# Tuning a minibinder against Lacibacter COQ4

The target is ubiquinone biosynthesis protein COQ4 from Lacibacter, possibly a single domain of it.

Target sequence: MIQLLKKLRSNILVLLTHTVALPVLKIVRRKKKFPYSMEQLSALPFETVGNELWQLLNAHSIRLLPYYERHDIKHVVLDYPFTDEGEVSLQFFMLANGRVSFPVLATVIYGLVTMPEYYSSFRNAYQRGKEASDLSSLDWFAIMQQPLAEVRYQYSLAK

Starting minibinder: SEELIREYEELIEAIEFIEEIVSDLKAYAQRDLADFIAEHPGGSPENQALQRQYRSLIASYASQLVSLYAQRAEAERLLAEEEAQ

Co-folded model of the target and the binder:
């Protein structure tokens, strides 16, 4: 048992050193500015993606930070909480859906090394990401006015 | 013991999960290499250097999968020994 656990940990650590190169090869050049203020989000109809985002941020006393808006929108659309388990599960989902970036890979590897008690949750999120429609073409900023349930249905994000 | 049996079963599932992730990473790198070659057919020294980096990464994933397969096979053997106890 102990020898197998050491070998598995070693394999995960080797994965960390070798996957660092992948995100460097896929640099996103241009960042689109988020077009909504917190006030504008609060004014959107109930059950829209944007209003749900406002409710989530407001419930945690969190302000919308520049350049992190897509991440917070993903929490809403994918239904992962602002907990350590939820943050890591979100990235397992994104990796399985084909998103290969440094934040995704770093978080996944961090979870594999430090959070073995949540492997079942991470595996469930990974499988959900494989079964979901390809999100790579989704414009996360353009869906704020859409009903959240309709967005989830469109991309096969229901249970 | 039944507790040890369950621990081996959980370990095997964890190894299988990591195998799946590494297999998918290898597939992503192979796809990216194919796309890069199609977009850069000229064979410049810079293009060849990037191709070597992709191929090295793919080879590393393949090597990790061999190690994971061996680890899972050993865990399965130990599980069978415990069940036969």
């Amino acid at each position: 048992m102990i020898q197998l656990l050491k070998k598995l940990r070693s394999n995960i650590l080797v994965l960390l050193t070798h996957t660092v190169a992948l995100p460097v090869l896929k640099i996103v050049r241009r960042k689109k500015k988020f077009p909504y203020s917190m006030e504008q989000l609060s004014a959107l109809p109930f059950e829209t993606v944007g209003n749900e985002l406002w409710q989530l941020l407001n419930a945690h006393s969190i302000r919308l930070l520049p350049y992190y808006e897509r991440h917070d929108i993903k929490h809403v659309v994918l239904d992962y909480p602002f907990t350590d388990e939820g943050e890591v599960s979100l990235q397992f989902f994104m990796l399985a859906n084909g998103r290969v970036s440094f934040p995704v890979l770093a978080t996944v590897i961090y979870g594999l090394v430090t959070m073995p008690e949540y492997y079942s949750s991470f595996r469930n999120a990974y499988q959900r990401g494989k079964e979901a429609s390809d999100l790579s073409s989704l414009d996360w900023f353009a869906i704020m006015q859409q009903p959240l349930a309709e967005v989830r249905y469109q991309y096969s994000l229901a249970k | 013991s039944e507790e040890l049996i369950r621990e081996y079963e959980e370990l095997i599932e964890a190894i299988e999960f990591i195998e799946e992730i590494v297999s998918d990473l290898k597939a992503y790198a192979q796809r990216d290499l194919a796309d890069f070659i199609a977009e850069h057919p000229g064979g410049s020294p810079e293009n060849q250097a990037l191709q070597r980096q992709y191929r090295s990464l793919i080879a590393s994933y393949a090597s990790q999968l061999v190690s994971l397969y061996a680890q899972r096979a050993e865990a399965e053997r130990l599980l069978a020994e415990e069940e036969a106890q």

All structures and binding effects described here were computed, and only experiments could confirm them.

## The binder's first helix

Round 1 put phenylalanine in place of the binder's Leu4, which grazed the target's Met1, and glutamate in place of Asp24, which hydrogen-bonded to the target's Tyr126 and formed a salt bridge with Lys130. The modelled interface deteriorated relative to the parent, here the starting design. No reliable pose emerged. Glutamate keeps the charge but reaches farther, which may have upset those polar contacts.

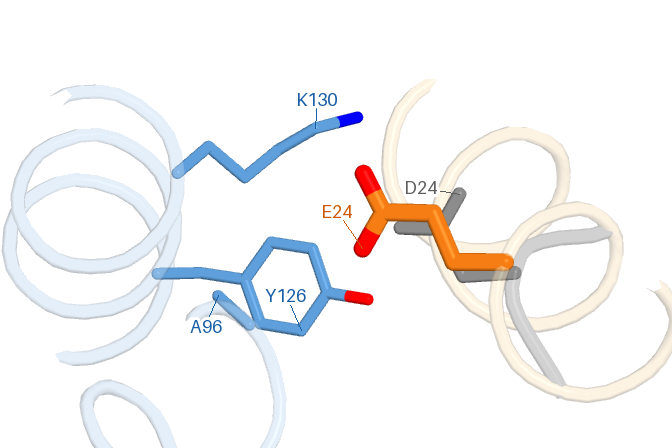
Glutamate in place of Asp24, overlaid on the parent's pose near Tyr126 and Lys130, with the old side chain gray, the new one orange and target residues blue. Only one of the repeated predictions is pictured each time, with dashes for its possible hydrogen bonds; the text follows the consensus of the predictions, so the two can differ.

Round 2 tried phenylalanine in place of Ile21, which lay against the target's Phe92, Leu112 and Tyr126, and tyrosine in place of Leu25, which brushed Leu15, Thr19, Leu95 and Leu105. This pair made the modelled interface deteriorate and left the binding mode uncertain. The rings may have crowded a surface suited to smaller hydrophobic side chains.

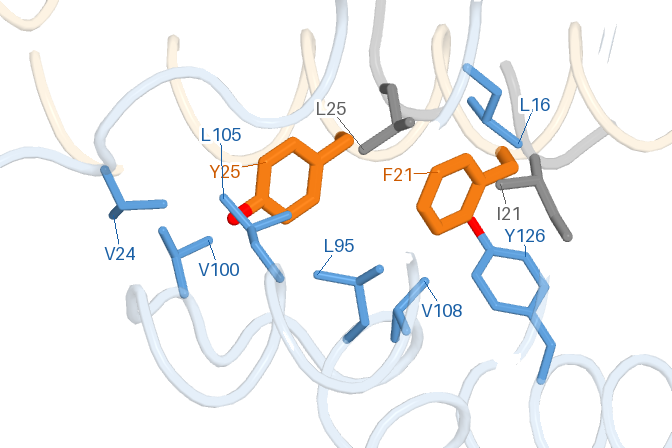
Phenylalanine in place of Ile21 and tyrosine in place of Leu25, with the target's Leu95, Val100, Leu105 and Tyr126.

In round 3, phenylalanine went in place of Ala14, tyrosine in place of Glu20 and glutamate in place of Tyr61. On the target, Ala14 had touched Tyr119, Glu20 had met Tyr126 and paired with Lys130, and Tyr61 had covered Leu15 and Thr19. The modelled interface deteriorated, with no dependable pose. Removing a salt bridge or putting charge beside a leucine could each have been responsible.

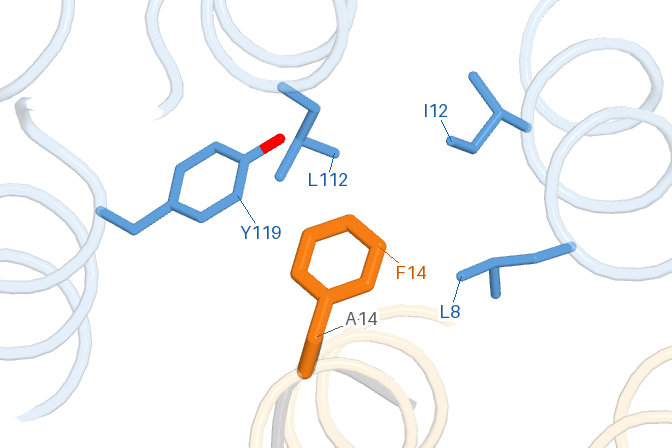
Phenylalanine in place of Ala14, with the target's Leu8, Ile12, Leu112 and Tyr119.

## The hydrophobic centre and its borders

Round 4 combined methionine in place of Ile18, which packed against the target's Leu8 and Ile12, with tyrosine in place of the loosely engaged Leu25. The modelled interface deteriorated sharply, and the binder could not be placed with confidence. Flexible methionine may have fitted less snugly than branched isoleucine, though the tyrosine was also suspect.

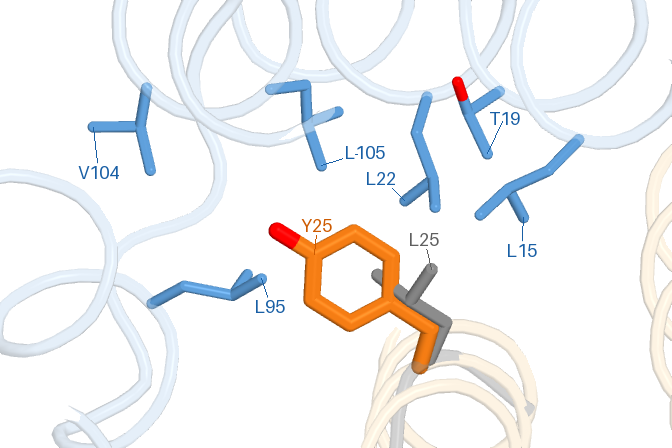
Tyrosine in place of Leu25, overlaid on the parent's pose near the target's Leu15, Thr19, Leu95 and Leu105.

Round 5 introduced glutamine in place of Phe17, which nestled among the target's Phe92, Phe122, Arg123 and Tyr126, and lysine in place of Leu57, which contacted His18 and Leu22. A large deterioration of the modelled interface followed, without a trustworthy pose. Both mutations made hydrophobic contact residues polar, probably sacrificing buried surface.

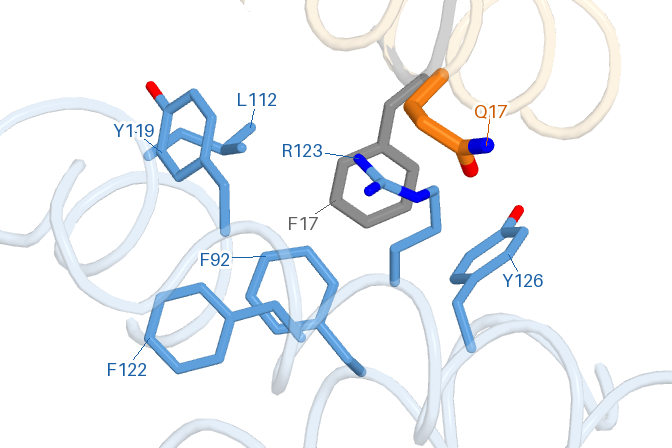
Glutamine in place of Phe17, overlaid on the parent's pose among the target's Phe92, Phe122, Arg123 and Tyr126.

Round 6 used histidine in place of Leu25, at the edge of several target leucines, and valine in place of Leu68, which rested on the target's Asn11. The modelled interface deteriorated severely, and no convincing pose remained. Like tyrosine, histidine brought a ring with polar atoms into greasy surroundings, but valine's shorter reach may also have mattered.

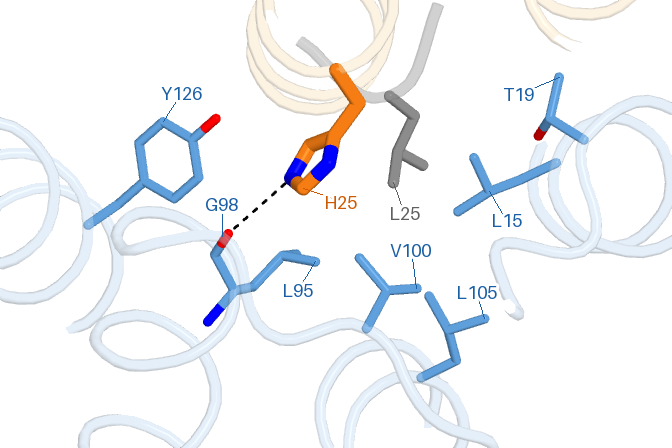
Histidine in place of Leu25, with the target's Leu15, Leu95, Val100 and Leu105.

For round 7, serine stood in place of Glu20, the partner of the target's Tyr126 and Lys130, and glutamate in place of Pro45, which had no stable target contact. The modelled interface deteriorated and the pose became uncertain. Serine, like tyrosine in round 3, cannot form the salt bridge, making that loss a plausible cause.

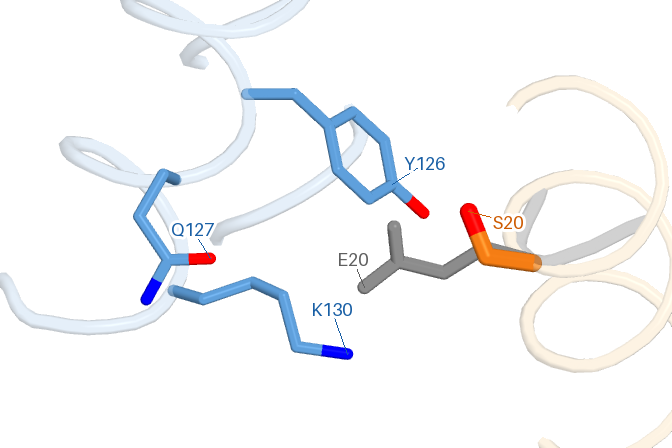
Serine in place of Glu20, with the target's Tyr126, Gln127 and Lys130.

Round 8 brought arginine in place of Glu7, leucine in place of Val22 and isoleucine in place of Leu68. The old residues had, respectively, skimmed the target's Met1, packed against Leu15 and leaned on Asn11. The modelled interface held about level, so the parent stayed. Arg7 and Ile68 kept their predecessors' contacts, while Leu22 only grazed Leu15. Elsewhere, the binder's Phe17 gained Leu112, but Ile21 lost Phe92, and Tyr61 and Gln64 lost Leu15. One peripheral and two conservative mutations apparently reshuffled the packing without net benefit.

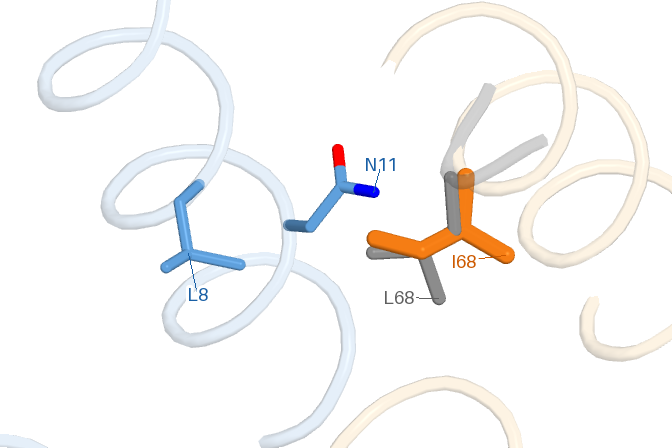
Isoleucine in place of Leu68, with the target's Leu8 and Asn11.

Round 9 set tyrosine in place of Phe17, within the target's aromatic cluster, alanine in place of Tyr28, and glycine in place of Ser60. Tyr28 had hydrogen-bonded to the target backbone at Leu95 and Ala96 and covered Gly98 and Val100, while Ser60 had hydrogen-bonded to His18. Here the modelled interface deteriorated greatly, leaving no credible pose. Stripping away Tyr28's ring, burying a hydroxyl at position 17 and loosening a helix with glycine were all possible causes.

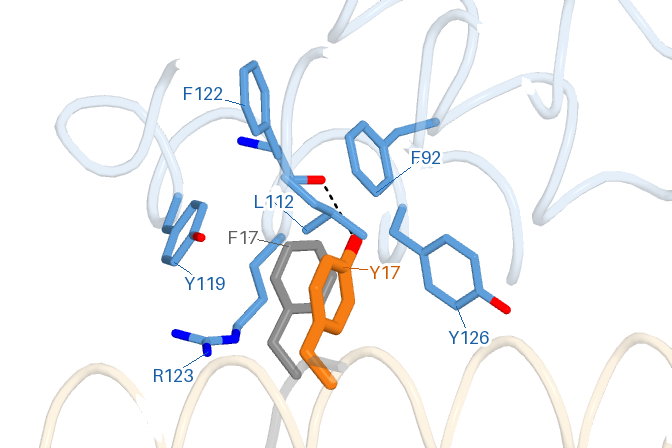
Tyrosine in place of Phe17, with the target's Phe92, Phe122, Arg123 and Tyr126.

## Contacts along the target's N-terminal helix

Round 10 made a single mutation, isoleucine in place of Gln64, which had packed against the target's Val14 and Leu15 and hydrogen-bonded to His18. The modelled interface improved, and this design became the parent. Ile64 kept the packing and gave up the hydrogen bond, suggesting that this patch favored a hydrophobic partner. The binder's Ile18 also gained the target's Leu112, and Gln71 added packing on Leu8 and a hydrogen bond to the Leu4 backbone.

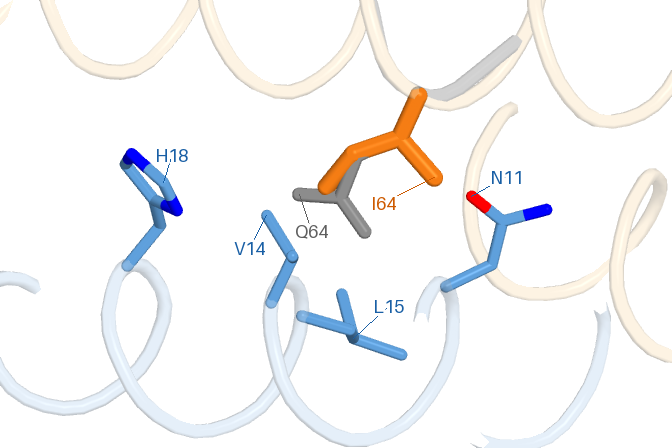
Isoleucine in place of Gln64, with the target's Val14, Leu15 and His18.

Round 11 paired leucine in place of Ile18, now touching the target's Leu8, Ile12 and Leu112, with glycine in place of Asp24, the partner of Tyr126 and Lys130. The modelled interface deteriorated steeply, and no pose could be trusted. Glycine removes the polar side chain and tends to destabilize helices, though leucine's different branching may have contributed.

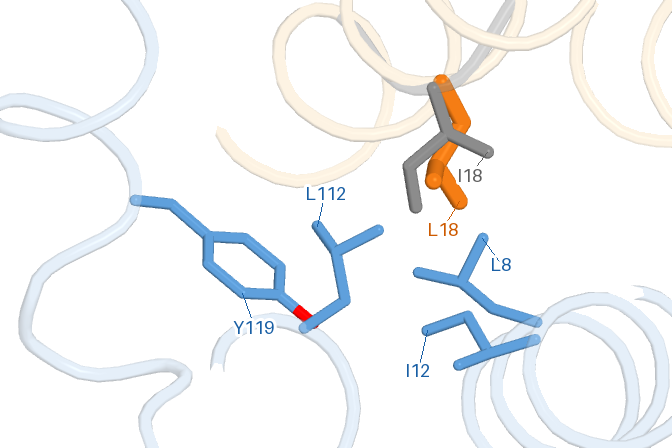
Leucine in place of Ile18, with the target's Leu8, Ile12 and Leu112.

Round 12 placed lysine in place of Leu4, tyrosine in place of Gln53 and histidine in place of Ser60. Leu4 had barely reached the target's Met1, Gln53 had no lasting contact, and Ser60 had packed against and hydrogen-bonded to His18. With these the modelled interface improved, and all three were carried forward.

Lys4 made no steady contact. Tyr53 hydrogen-bonded to the target's His18 backbone and lay across Ala21, Leu22 and Pro23. His60 packed against Val14 and His18 and hydrogen-bonded to Thr17 and the Val14 backbone. The binder's Ser56 gained a hydrogen bond to His18, while Tyr54 lost the target's Leu25. The new rings probably extended the interface, though neither was tested alone.

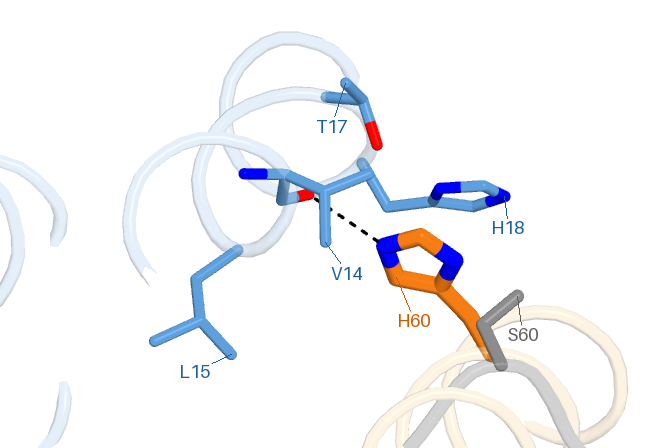
Histidine in place of Ser60, with the target's Val14, Thr17 and His18.

Round 13 tested tryptophan in place of Ile21, leucine in place of Asp24 and aspartate in place of Gln71. On the target, Ile21 had touched Phe92 and Tyr126, and Asp24 had bonded to Tyr126 and Lys130. Gln71 had packed against Lys7 and Leu8 and hydrogen-bonded to Asn11 and the Leu4 backbone. The modelled interface deteriorated heavily, with no reliable placement. Tryptophan may have been too bulky, leucine could not replace the polar contacts, and aspartate lacked glutamine's reach and hydrogen-bond donor.

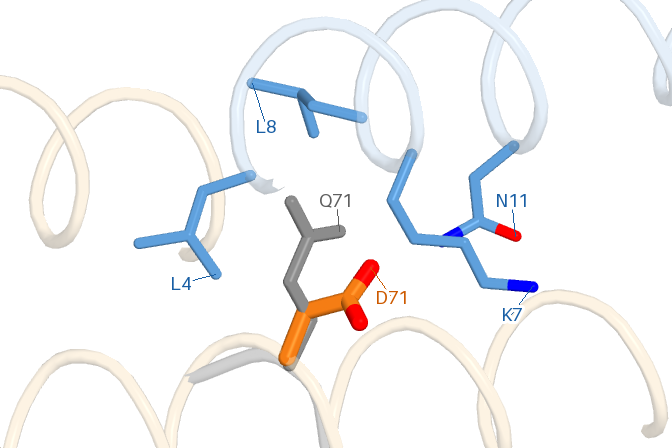
Aspartate in place of Gln71, overlaid on the parent's pose near the target's Leu4, Lys7, Leu8 and Asn11.

## The flanks of the interface

Round 14 joined tyrosine in place of Ala14, which touched the target's Tyr119, with threonine in place of His60, which engaged Val14, Thr17 and His18. The modelled interface deteriorated. Tyr14 packed against the target's Leu8 and Tyr119 and hydrogen-bonded to the Leu112 backbone, but Thr60 retained only packing on His18. Despite new packing by the binder's Leu50, Tyr53 and Ile64, Ile18 lost Ile12 and Leu112, and Ile21 lost Phe92. Losing the histidine's contacts, along with this looser centre, may have outweighed the gains.

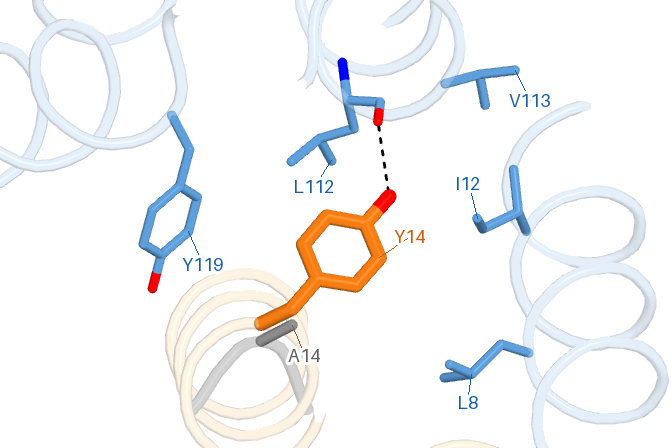
Tyrosine in place of Ala14, with the target's Leu8, Leu112 and Tyr119.

Round 15 again put tyrosine in place of Ala14, beside the target's Tyr119, this time with arginine in place of Leu50, which rested on the target's Pro23. The modelled interface improved, giving a new parent. Tyr14 hydrogen-bonded to the Leu112 backbone and packed against Leu112, Pro116 and Tyr119, whereas Arg50 merely brushed Pro23. The binder's Phe17 gained Tyr119, and Glu20 formed a salt bridge with Arg123. The tyrosine seemed the likelier contributor, which would point to the threonine as round 14's problem.

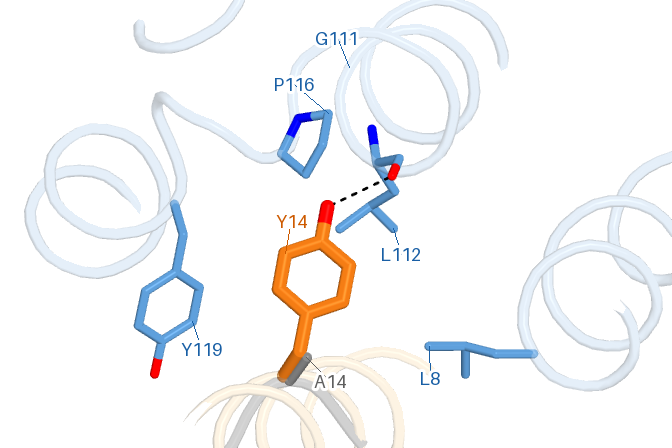
Tyrosine in place of Ala14, with the target's Leu112, Pro116 and Tyr119.

Round 16 tried phenylalanine in place of Arg50, which scarcely reached the target's Pro23. The modelled interface was essentially unchanged, and the parent was retained. Phe50 found no stable contact, suggesting that arginine had offered little specific benefit.

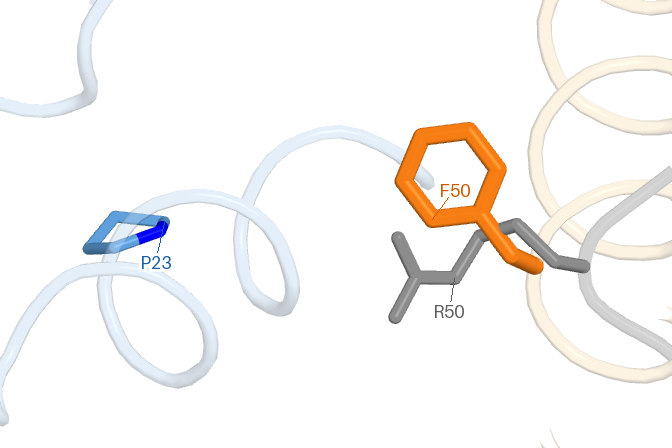
Phenylalanine in place of Arg50, with the target's Pro23.

## The complex as a whole

The best design came from round 15 and carried Lys4, Tyr14, Arg50, Tyr53, His60 and Ile64. Its modelled interface was confidently predicted and greatly improved over the start.

Final minibinder: SEEKIREYEELIEYIEFIEEIVSDLKAYAQRDLADFIAEHPGGSPENQARQRYYRSLIAHYASILVSLYAQRAEAERLLAEEEAQ

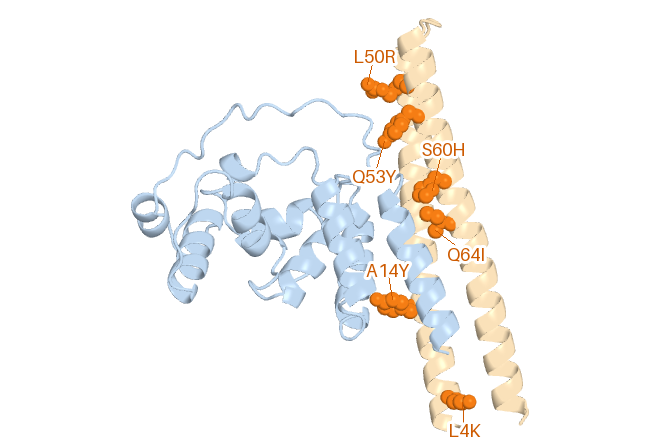
The final complex, with the target pale blue, the binder pale orange and side chains that differ from the start as orange spheres.

The predictions favor a hydrophobic centre of binder Phe17, Ile18 and Ile21 against the target's Leu8, Ile12, Phe92, Leu112 and Tyr126, with aliphatic Leu25 against Val100 and Leu105. Around it, they favor acidic Glu20 and Asp24 facing the target's Lys130, and tyrosines at binder positions 14 and 28 that both pack and hydrogen-bond to the target backbone.

On the binder's second helix, they favor hydrophobic Ile64 over the target's Val14 and Leu15, the only gain isolated by a single mutation. His60 and Gln71 supply flanking hydrogen bonds. Tyr53's role is less certain, since its contacts were not among those of the final model, and position 50 appears tolerant.

The predictions argue against rings at binder positions 21 and 25, polar groups at 17, altering Ile18 or the two acids, and shrinking Tyr28 or His60. Each of these changes was tested only alongside others, so the individual cautions remain inferences.